The target is a putative Se/S carrier protein-like domain-containing protein from Clostridiaceae.

Target sequence: MQYEEQYIFVFASNYHGYYIEELLKRHNIKCTLRKAPRAVGKSCNTAIYISEKDLEKAVGLIKQGKTTYQGLYKISIAADHTTEYVKINM

Starting antibody Fv, numbered sequentially along each chain: VH: QVELVQSGAEVKKPGESLKISCKGSGYTFTKYFIGWVRQAPGKGLEWMGEIYAKRSSIEYSPSFQGQVTISADKSISTAYLQWSSLKASDTAMYYCARAGLKGYRMDYWGQGTLVTVSS VL: DIALTQPASVSGSPGQSITISCTGTSSDVDGYDYVSWYQQHPGKAPKLMIYEDSKRPSGVSNRFSGSKSGNTASLTISGLQAEDEADYYCSSLILNTDHIVFGGGTKLTVL

Predicted complex (target, then binder):
């Protein structure tokens, strides 16, 4: 079983998250905004989930917009069915 | 043409409730935060909290958490600030402001609502 | 406790340049995001003068400029005019919160 949206951007605030959500949607990138998982963010952090096919474009748009993300993570499912988050440097 | 129009001045007694309003026009209300800012007589600006109506997301300054209620009715593009029991220390000018998503800039402000609480 | 510290007052003569500082405390490890500056004349609502540290909204004179270095932002007003006499506030988002703070305000007097 695979999640379609396998990558998470973690942002420092709702302002950053809502701005980037609107930016990505304007560029036809499907994304989902949620509170960040506790494993990768503080309670106030916002996460944007995207699929691998959009990852390179999304990173480019975020950097072009001069919005800093706290981290970028890949979601994976371990053999024991737990969710793992692997930090990605891009 | 962007405009924020607040409800009129209020004179109240301690213990009374109050709900003041901020109606936005000339823009898409749900694309921006509405922030509430207090200014006590002769004092500076204090951020009280905000609402992002698109997601029903509300945040309060720690100083005002539990002291007021922020809400909105997006069908009429209106935000509200509400007290269940006013205190004399609530005497102040209250502003609403539209806050942008990037950089939380408050580019348009309401005219202010003066709330006077005295016995 | 997170605060933006401004001088209580500054003054200048017509035609001069003045600068108002806004310093965040370093005791908070997460820091501040973009700084905005607001002008407030007596009895009026605040007006946005600078956003994203250094950008001017449409309709704001280029006599107003902003900069930021480290944890200190600056608002500079060149060619000072009588109508610049007002209170000035800086504001920022505290990183890793959804909390906005204002500085204590600076009263500018034009002599």
């Amino acid at each position: 079983m695979q999640y379609e949206e396998q990558y998470i951007f973690v942002f420092a605030s709702n302002y950053h998250g809502y701005y980037i959500e609107e930016l990505l949607k304007r560029h036809n990138i499907k994304c989902t905004l949620r509170k960040a998982p506790r494993a990768v963010g503080k309670s106030c952090n916002t996460a944007i989930y995207i699929s691998e096919k959009d990852l390179e474009k999304a990173v480019g748009l975020i950097k072009q917009g001069k919005t800093t993300y706290q981290g970028l993570y890949k979601i994976s499912i371990a053999a024991d069915h737990t969710t793992e988050y692997v930090k990605i440097n891009m | 043409q962007v405009e924020l129009v607040q409800s009129g001045a209020e004179v109240k007694k301690p213990g009374e409730s109050l709900k003041i309003s901020c109606k936005g026009s000339g823009y898409t209300f749900t694309k921006y935060f509405i922030g509430w800012v207090r200014q006590a007589p002769g004092k500076g600006l204090e951020w009280m909290g905000e609402i992002y109506a698109k997601r029903s997301s509300i945040e309060y300054s720690p100083s005002f958490q539990g002291q007021v209620t922020i809400s909105a009715d997006k069908s009429i593009s209106t935000a509200y600030l509400q007290w269940s029991s006013l205190k004399a220390s609530d005497t102040a000018m209250y502003y609403c402001a539209r806050a942008g998503l990037k950089g939380y800039r408050m580019d348009y402000w309401g005219q202010g609502t003066l709330v006077t609480v005295s016995s | 406790d997170i605060a933006l510290t401004q001088p209580a007052s500054v003054s200048g003569s017509p035609g001069q340049s003045i600068t108002i500082s806004c310093t965040g405390t370093s005791s908070d490890v997460d820091g501040y995001d973009y700084v905005s500056w607001y002008q407030q004349h007596p009895g009026k609502a605040p007006k946005l003068m600078i956003y994203e540290d250094s950008k001017r909204p449409s309709g704001v004179s280029n006599r107003f400029s902003g900069s930021k270095s480290g944890n200190t932002a600056s608002l500079t007003i060149s060619g000072l005019q009588a109508e610049d006499e007002a209170d000035y506030y800086c504001s920022s988002l505290i990183l890793n919160t959804d909390h906005i703070v204002f500085g204590g305000g600076t009263k500018l007097t034009v002599l």

All structures here are computed, so every effect on binding is a prediction rather than a measurement.

Does heavy R55H/light T97E cost us anything in binding to the target? No, predicted binding holds about level, and the starting design stays. Histidine keeps contact with target Y18 and trades a salt bridge with target E21 for a hydrogen bond. It removes a positive charge near target K25 but loses target L33, changes that may offset each other. Light 97 gives up only glancing contacts.

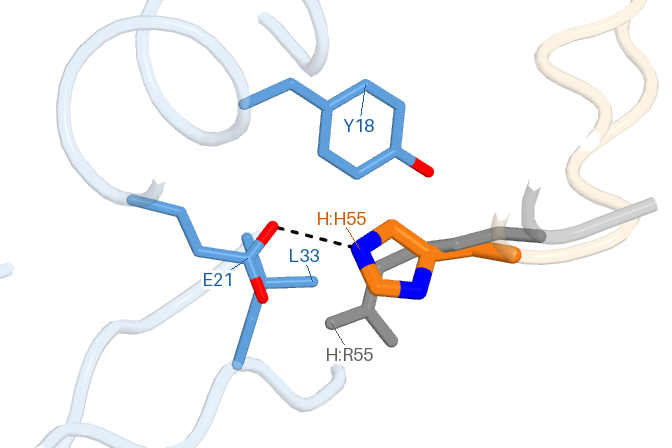
Heavy R55H beside target Y18, E21 and L33, with the old side chain gray, the new one orange and target residues blue. Only one of the repeated predictions is pictured each time, with dashes for its possible hydrogen bonds; the discussion ignores those that don't recur across predictions.

Does the heavy L101W variant bind less well than the best design so far? Yes, it is predicted to bind less well. Leucine rests against target Y18 and Y19, whereas the tryptophan variant cannot be placed reliably. The larger ring may not fit beside those tyrosines.

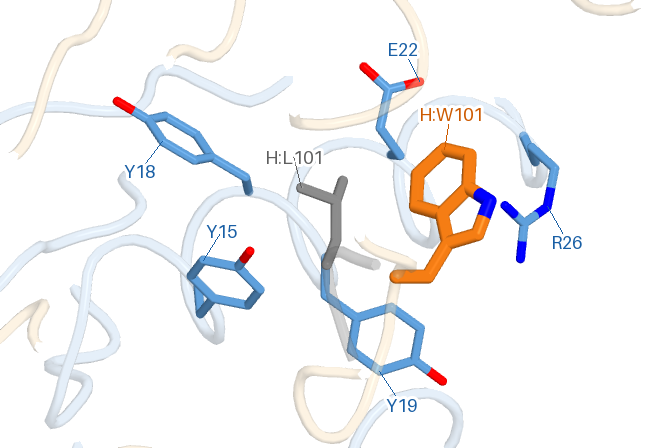
Heavy L101W with target Y15, Y18, Y19, E22 and R26.

Good or bad for binding: heavy Y104G? Good, by prediction, and it is carried forward. Tyrosine lay against target Y15, which glycine only grazes. However, light L93, L95 and D98 gain packing against target Y15, A12 and S13, respectively. Removing the ring may let the light chain settle closer.

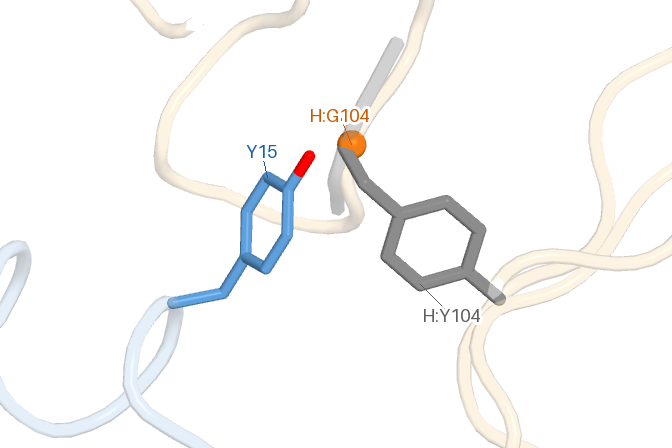
Heavy Y104G next to target Y15.

Does light G31A/L95I cost us any binding? No, it gains predicted binding, and both replacements are kept. Light 31 makes no lasting contact either way, while isoleucine at light 95 retains target A12 and adds target H16. Several contacts disappear, including light D30's salt bridge with target K42. The added packing may explain the gain, but neither replacement is tested alone.

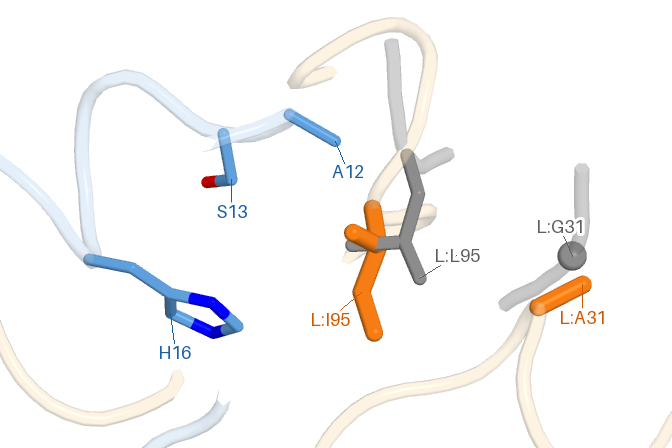
Light G31A/L95I with target A12, S13 and H16.

Does the heavy L101P variant bind less well than the best design so far? Yes, far less well, as modelled. Leucine's fit against target Y18 and Y19 gives way to an uncertain binding arrangement. Proline is shorter and restricts the backbone, so it may distort this CDR-H3 loop.

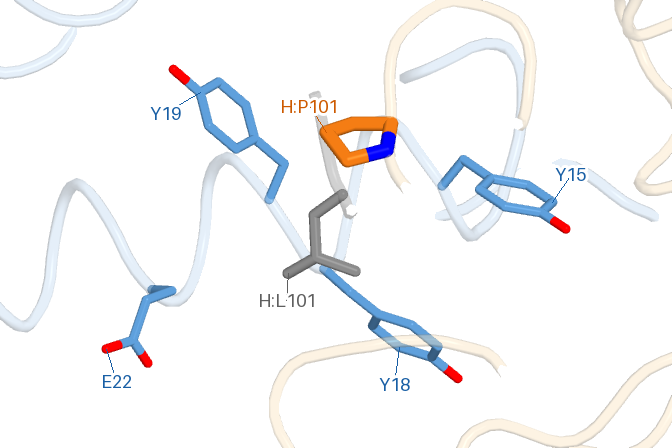
Heavy L101P with target Y15, Y18, Y19 and E22.

Good or bad for binding: heavy K102P? Bad, with a large predicted loss. Lysine lies along target Y19 and hydrogen-bonds to the backbone of target G65. Proline does neither, and light-chain contacts with target S13, H16 and K66 also go. New heavy-chain packing around target N14 and Y15 apparently cannot compensate.

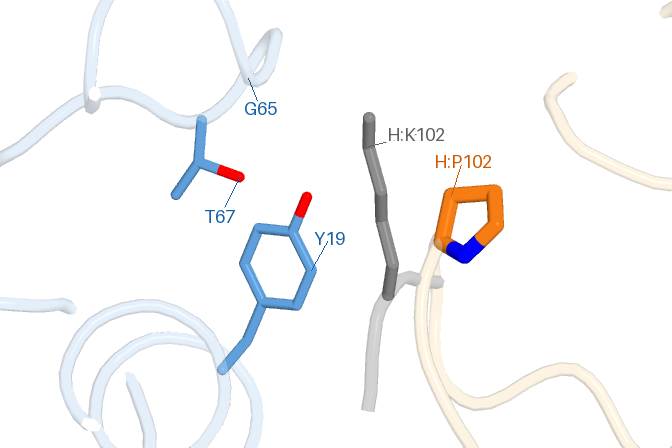
Heavy K102P with target Y19, G65 and T67.

Does heavy G100E/K102R cost us anything in binding? Yes, predicted binding falls. Arginine preserves lysine's contacts, and heavy 100 still only brushes target Y15, though light D98 loses its packing against that tyrosine. The loop may prefer a flexible, uncharged glycine, but the two replacements cannot be separated here.

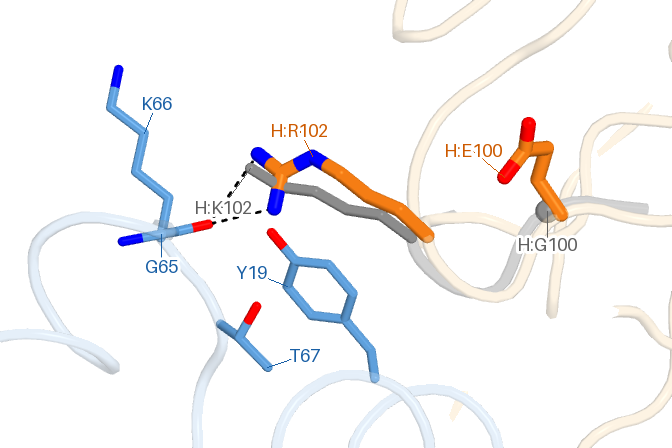
Heavy G100E/K102R with target Y19, G65, K66 and T67.

Does the light I100V variant bind less well than the best design so far? Yes, its computed binding is weaker. Valine is one carbon smaller, yet both side chains merely skim target Y15. The contacts do not explain the loss.

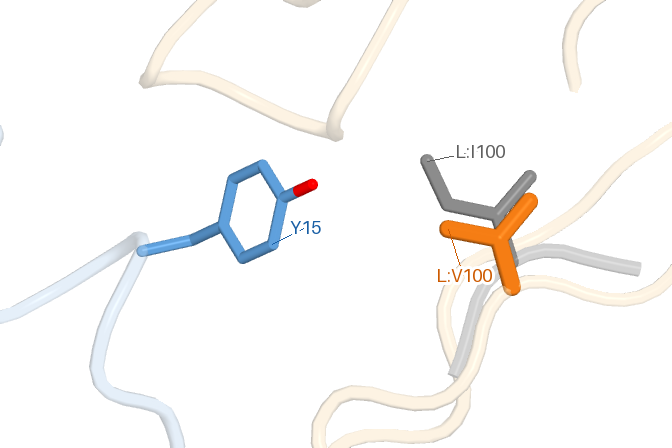
Light I100V next to target Y15.

Good or bad for binding: light I95T? Bad, the prediction says. Isoleucine sits against target A12 and H16, while threonine only grazes them and target S13. Although light D98 gains a hydrogen bond to target N14, this patch seems to prefer the larger, nonpolar side chain.

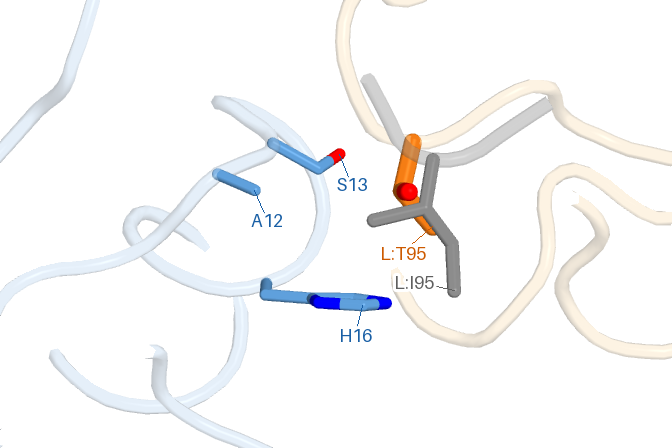
Light I95T with target A12, S13 and H16.

Does heavy R55Y cost us any binding? No, predicted binding improves, making this the best design so far. Tyrosine keeps target Y18 and L33 and replaces the salt bridge to target E21 with packing and a hydrogen bond. Heavy K54 now bridges to that glutamate, while light Y34 loses a hydrogen bond to the backbone of target K66. Tyrosine probably helps by removing charge near target K25 while keeping the reach that histidine lacked.

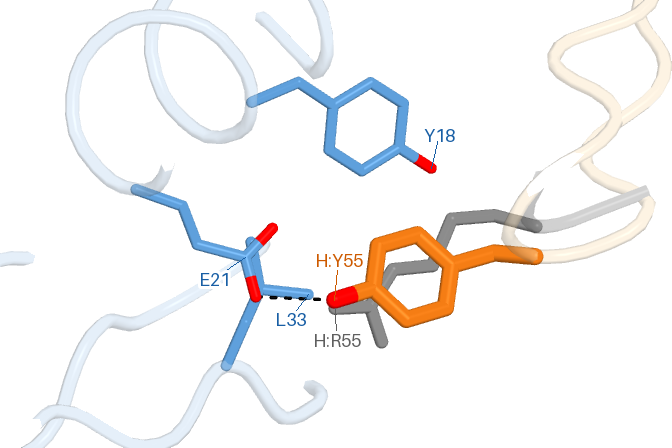
Heavy R55Y with target Y18, E21 and L33.

Does the heavy K102R/light I100A variant bind less well than the best design so far? Yes, it is expected to. Arginine keeps lysine's contacts and adds a hydrogen bond to target T67. Alanine loses a faint contact with target Y15, and light I95 loses target H16. Since valine at light 100 was already unfavorable alone, the further shortening is a plausible cause.

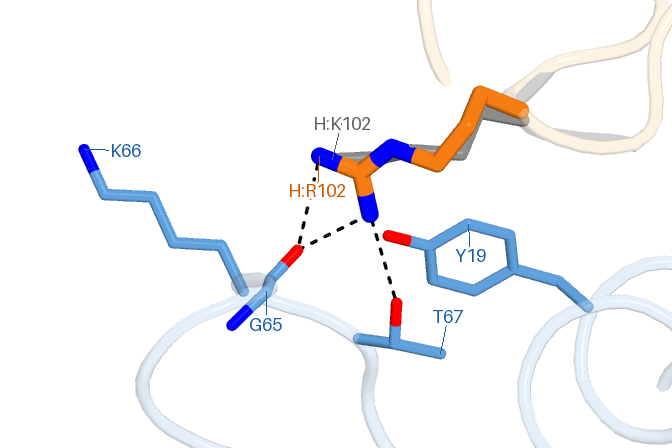
Heavy K102R with target Y19, G65, K66 and T67.

Good or bad for binding: light D98T? Bad, as computed. Threonine still contacts target N14 and Y15 and bonds to the N14 backbone, but it loses aspartate's hydrogen bond and packing with target S13. Other contacts shift across both chains, so that loss may be only part of the reason.

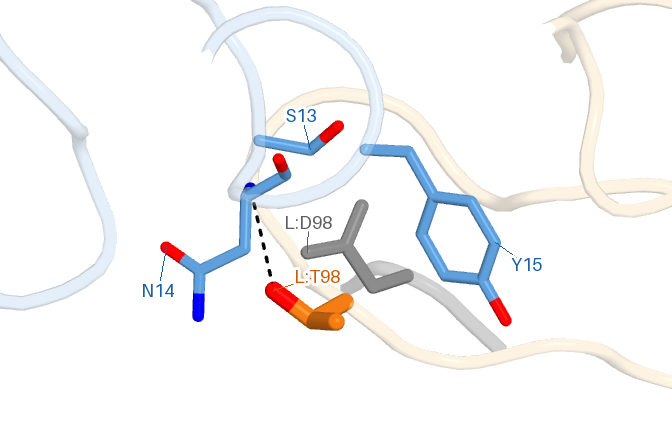
Light D98T with target S13, N14 and Y15.

Does heavy K54R/G100E cost us anything in binding? Yes, modelled binding drops. Like lysine, arginine forms salt bridges with target E21 and E22 and sits near target K25. Heavy 100 remains at the fringe of target Y15, and light D98 again loses its packing there. Both variants containing heavy G100E fare worse, which casts suspicion on it without isolating it.

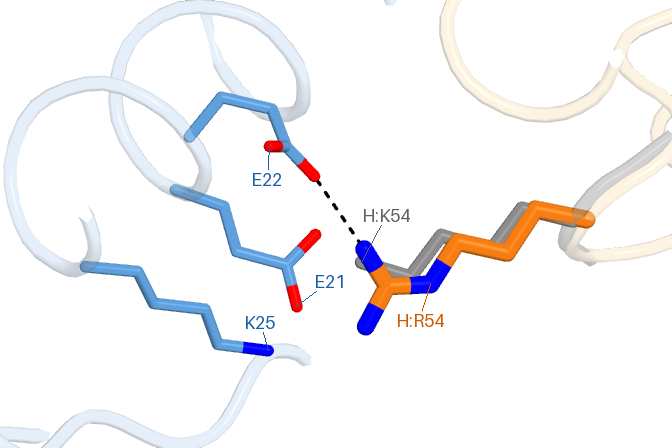
Heavy K54R with target E21, E22 and K25.

Does the light Y34K variant bind less well than the best design so far? No, it is predicted to bind about as well, and it is not carried forward. By now the tyrosine only brushes target K66, and lysine finds no regular partner, so there seems little to lose.

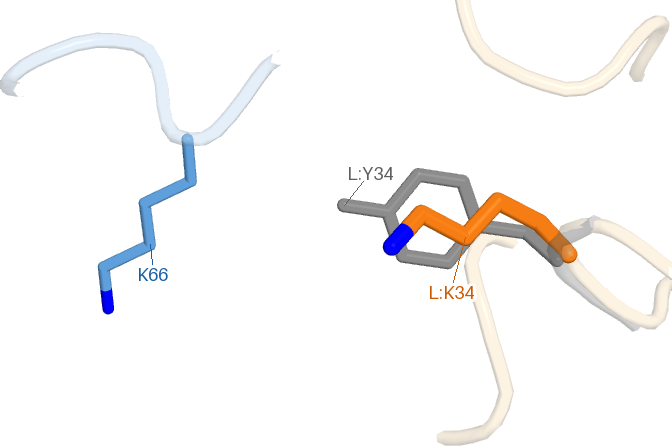
Light Y34K with target K66.

Good or bad for binding: light I95Y? Bad, by prediction. Tyrosine meets target A12 and H16 just as isoleucine does, and light D98 gains a hydrogen bond to target N14. These contacts leave the loss unexplained, though a compact, branched shape may fit better than a broad ring.

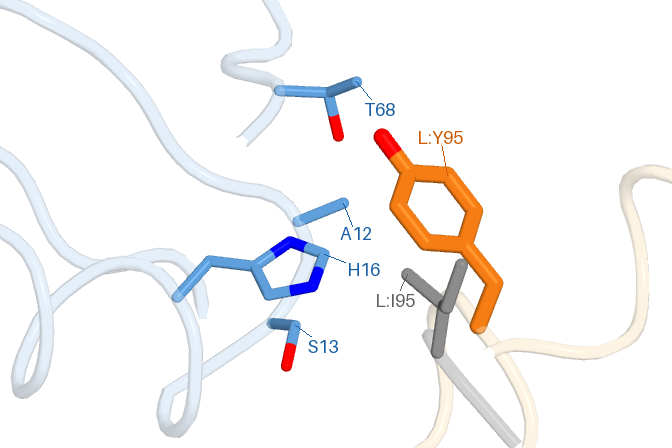
Light I95Y with target A12, S13, H16 and T68.

Does heavy A99W/light D98Y cost us any binding? Yes, the predicted loss is large. Beforehand, heavy A99 skims target Y15 and light D98 engages target S13, N14 and Y15. Neither new residue can be positioned with confidence. The bulky rings may crowd this region, but their separate effects are unknown.

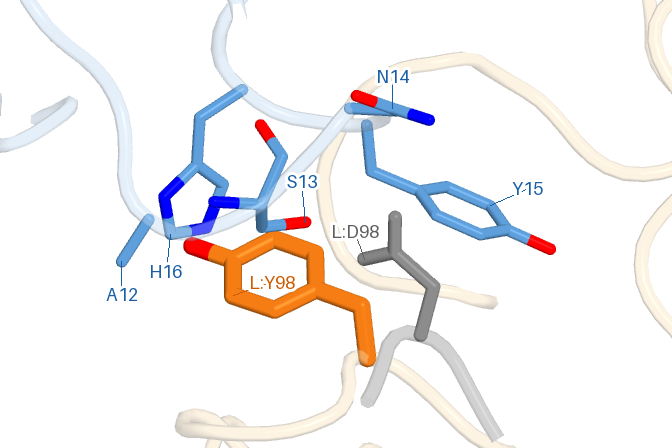
Light D98Y, laid onto the earlier design's pose, with target A12, S13, N14, Y15 and H16.

Does the light D98E variant bind less well than the best design so far? Yes, less well, as modelled. Glutamate keeps the charge and the hydrogen bonds to target S13 and the target N14 backbone, but loses packing against that serine. Its extra length probably loosens the fit.

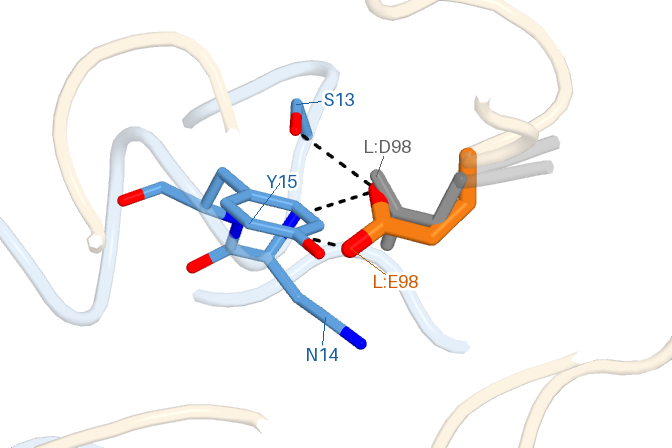
Light D98E with target S13, N14 and Y15.

The best design overall carries heavy R55Y/Y104G and light G31A/L95I. It is predicted to bind far better than the start, with moderate confidence in its modelled interface.

Final sequence: VH: QVELVQSGAEVKKPGESLKISCKGSGYTFTKYFIGWVRQAPGKGLEWMGEIYAKYSSIEYSPSFQGQVTISADKSISTAYLQWSSLKASDTAMYYCARAGLKGGRMDYWGQGTLVTVSS VL: DIALTQPASVSGSPGQSITISCTGTSSDVDAYDYVSWYQQHPGKAPKLMIYEDSKRPSGVSNRFSGSKSGNTASLTISGLQAEDEADYYCSSLIINTDHIVFGGGTKLTVL

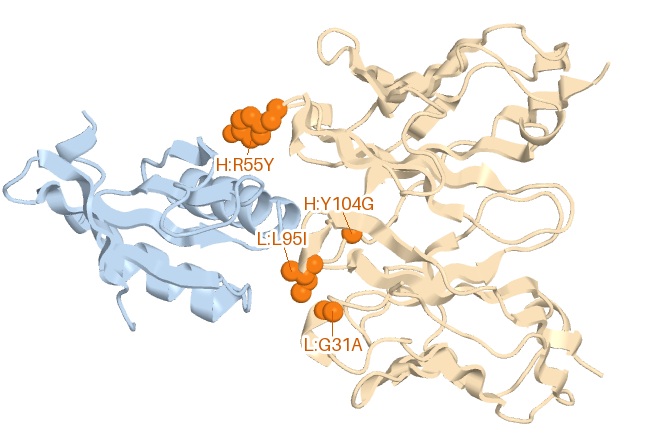
The final complex, with the target pale blue, the binder pale orange and side chains that differ from the start as orange spheres.

The predictions favor a binder that fits closely around target Y15, Y18 and Y19. Aromatic heavy F33 and Y52 and aliphatic heavy L101 and light L93 supply packing, while heavy E50 and S57 add hydrogen bonds. Heavy 102 suits a long hydrogen-bond donor, such as lysine, that spans target Y19 and the target G65 backbone. Near target E21 and E22, the favored pairing is a positive heavy K54 with a neutral, aromatic heavy Y55.

Along target A12 to H16, the predictions prefer isoleucine at light 95 and 100, a short aspartate at light 98, and glycine over tyrosine at heavy 104. They argue most strongly against proline at heavy 101 or 102 and against large rings placed together at heavy 99 and light 98. They also disfavor tryptophan at heavy 101 and, less certainly, glutamate at heavy 100.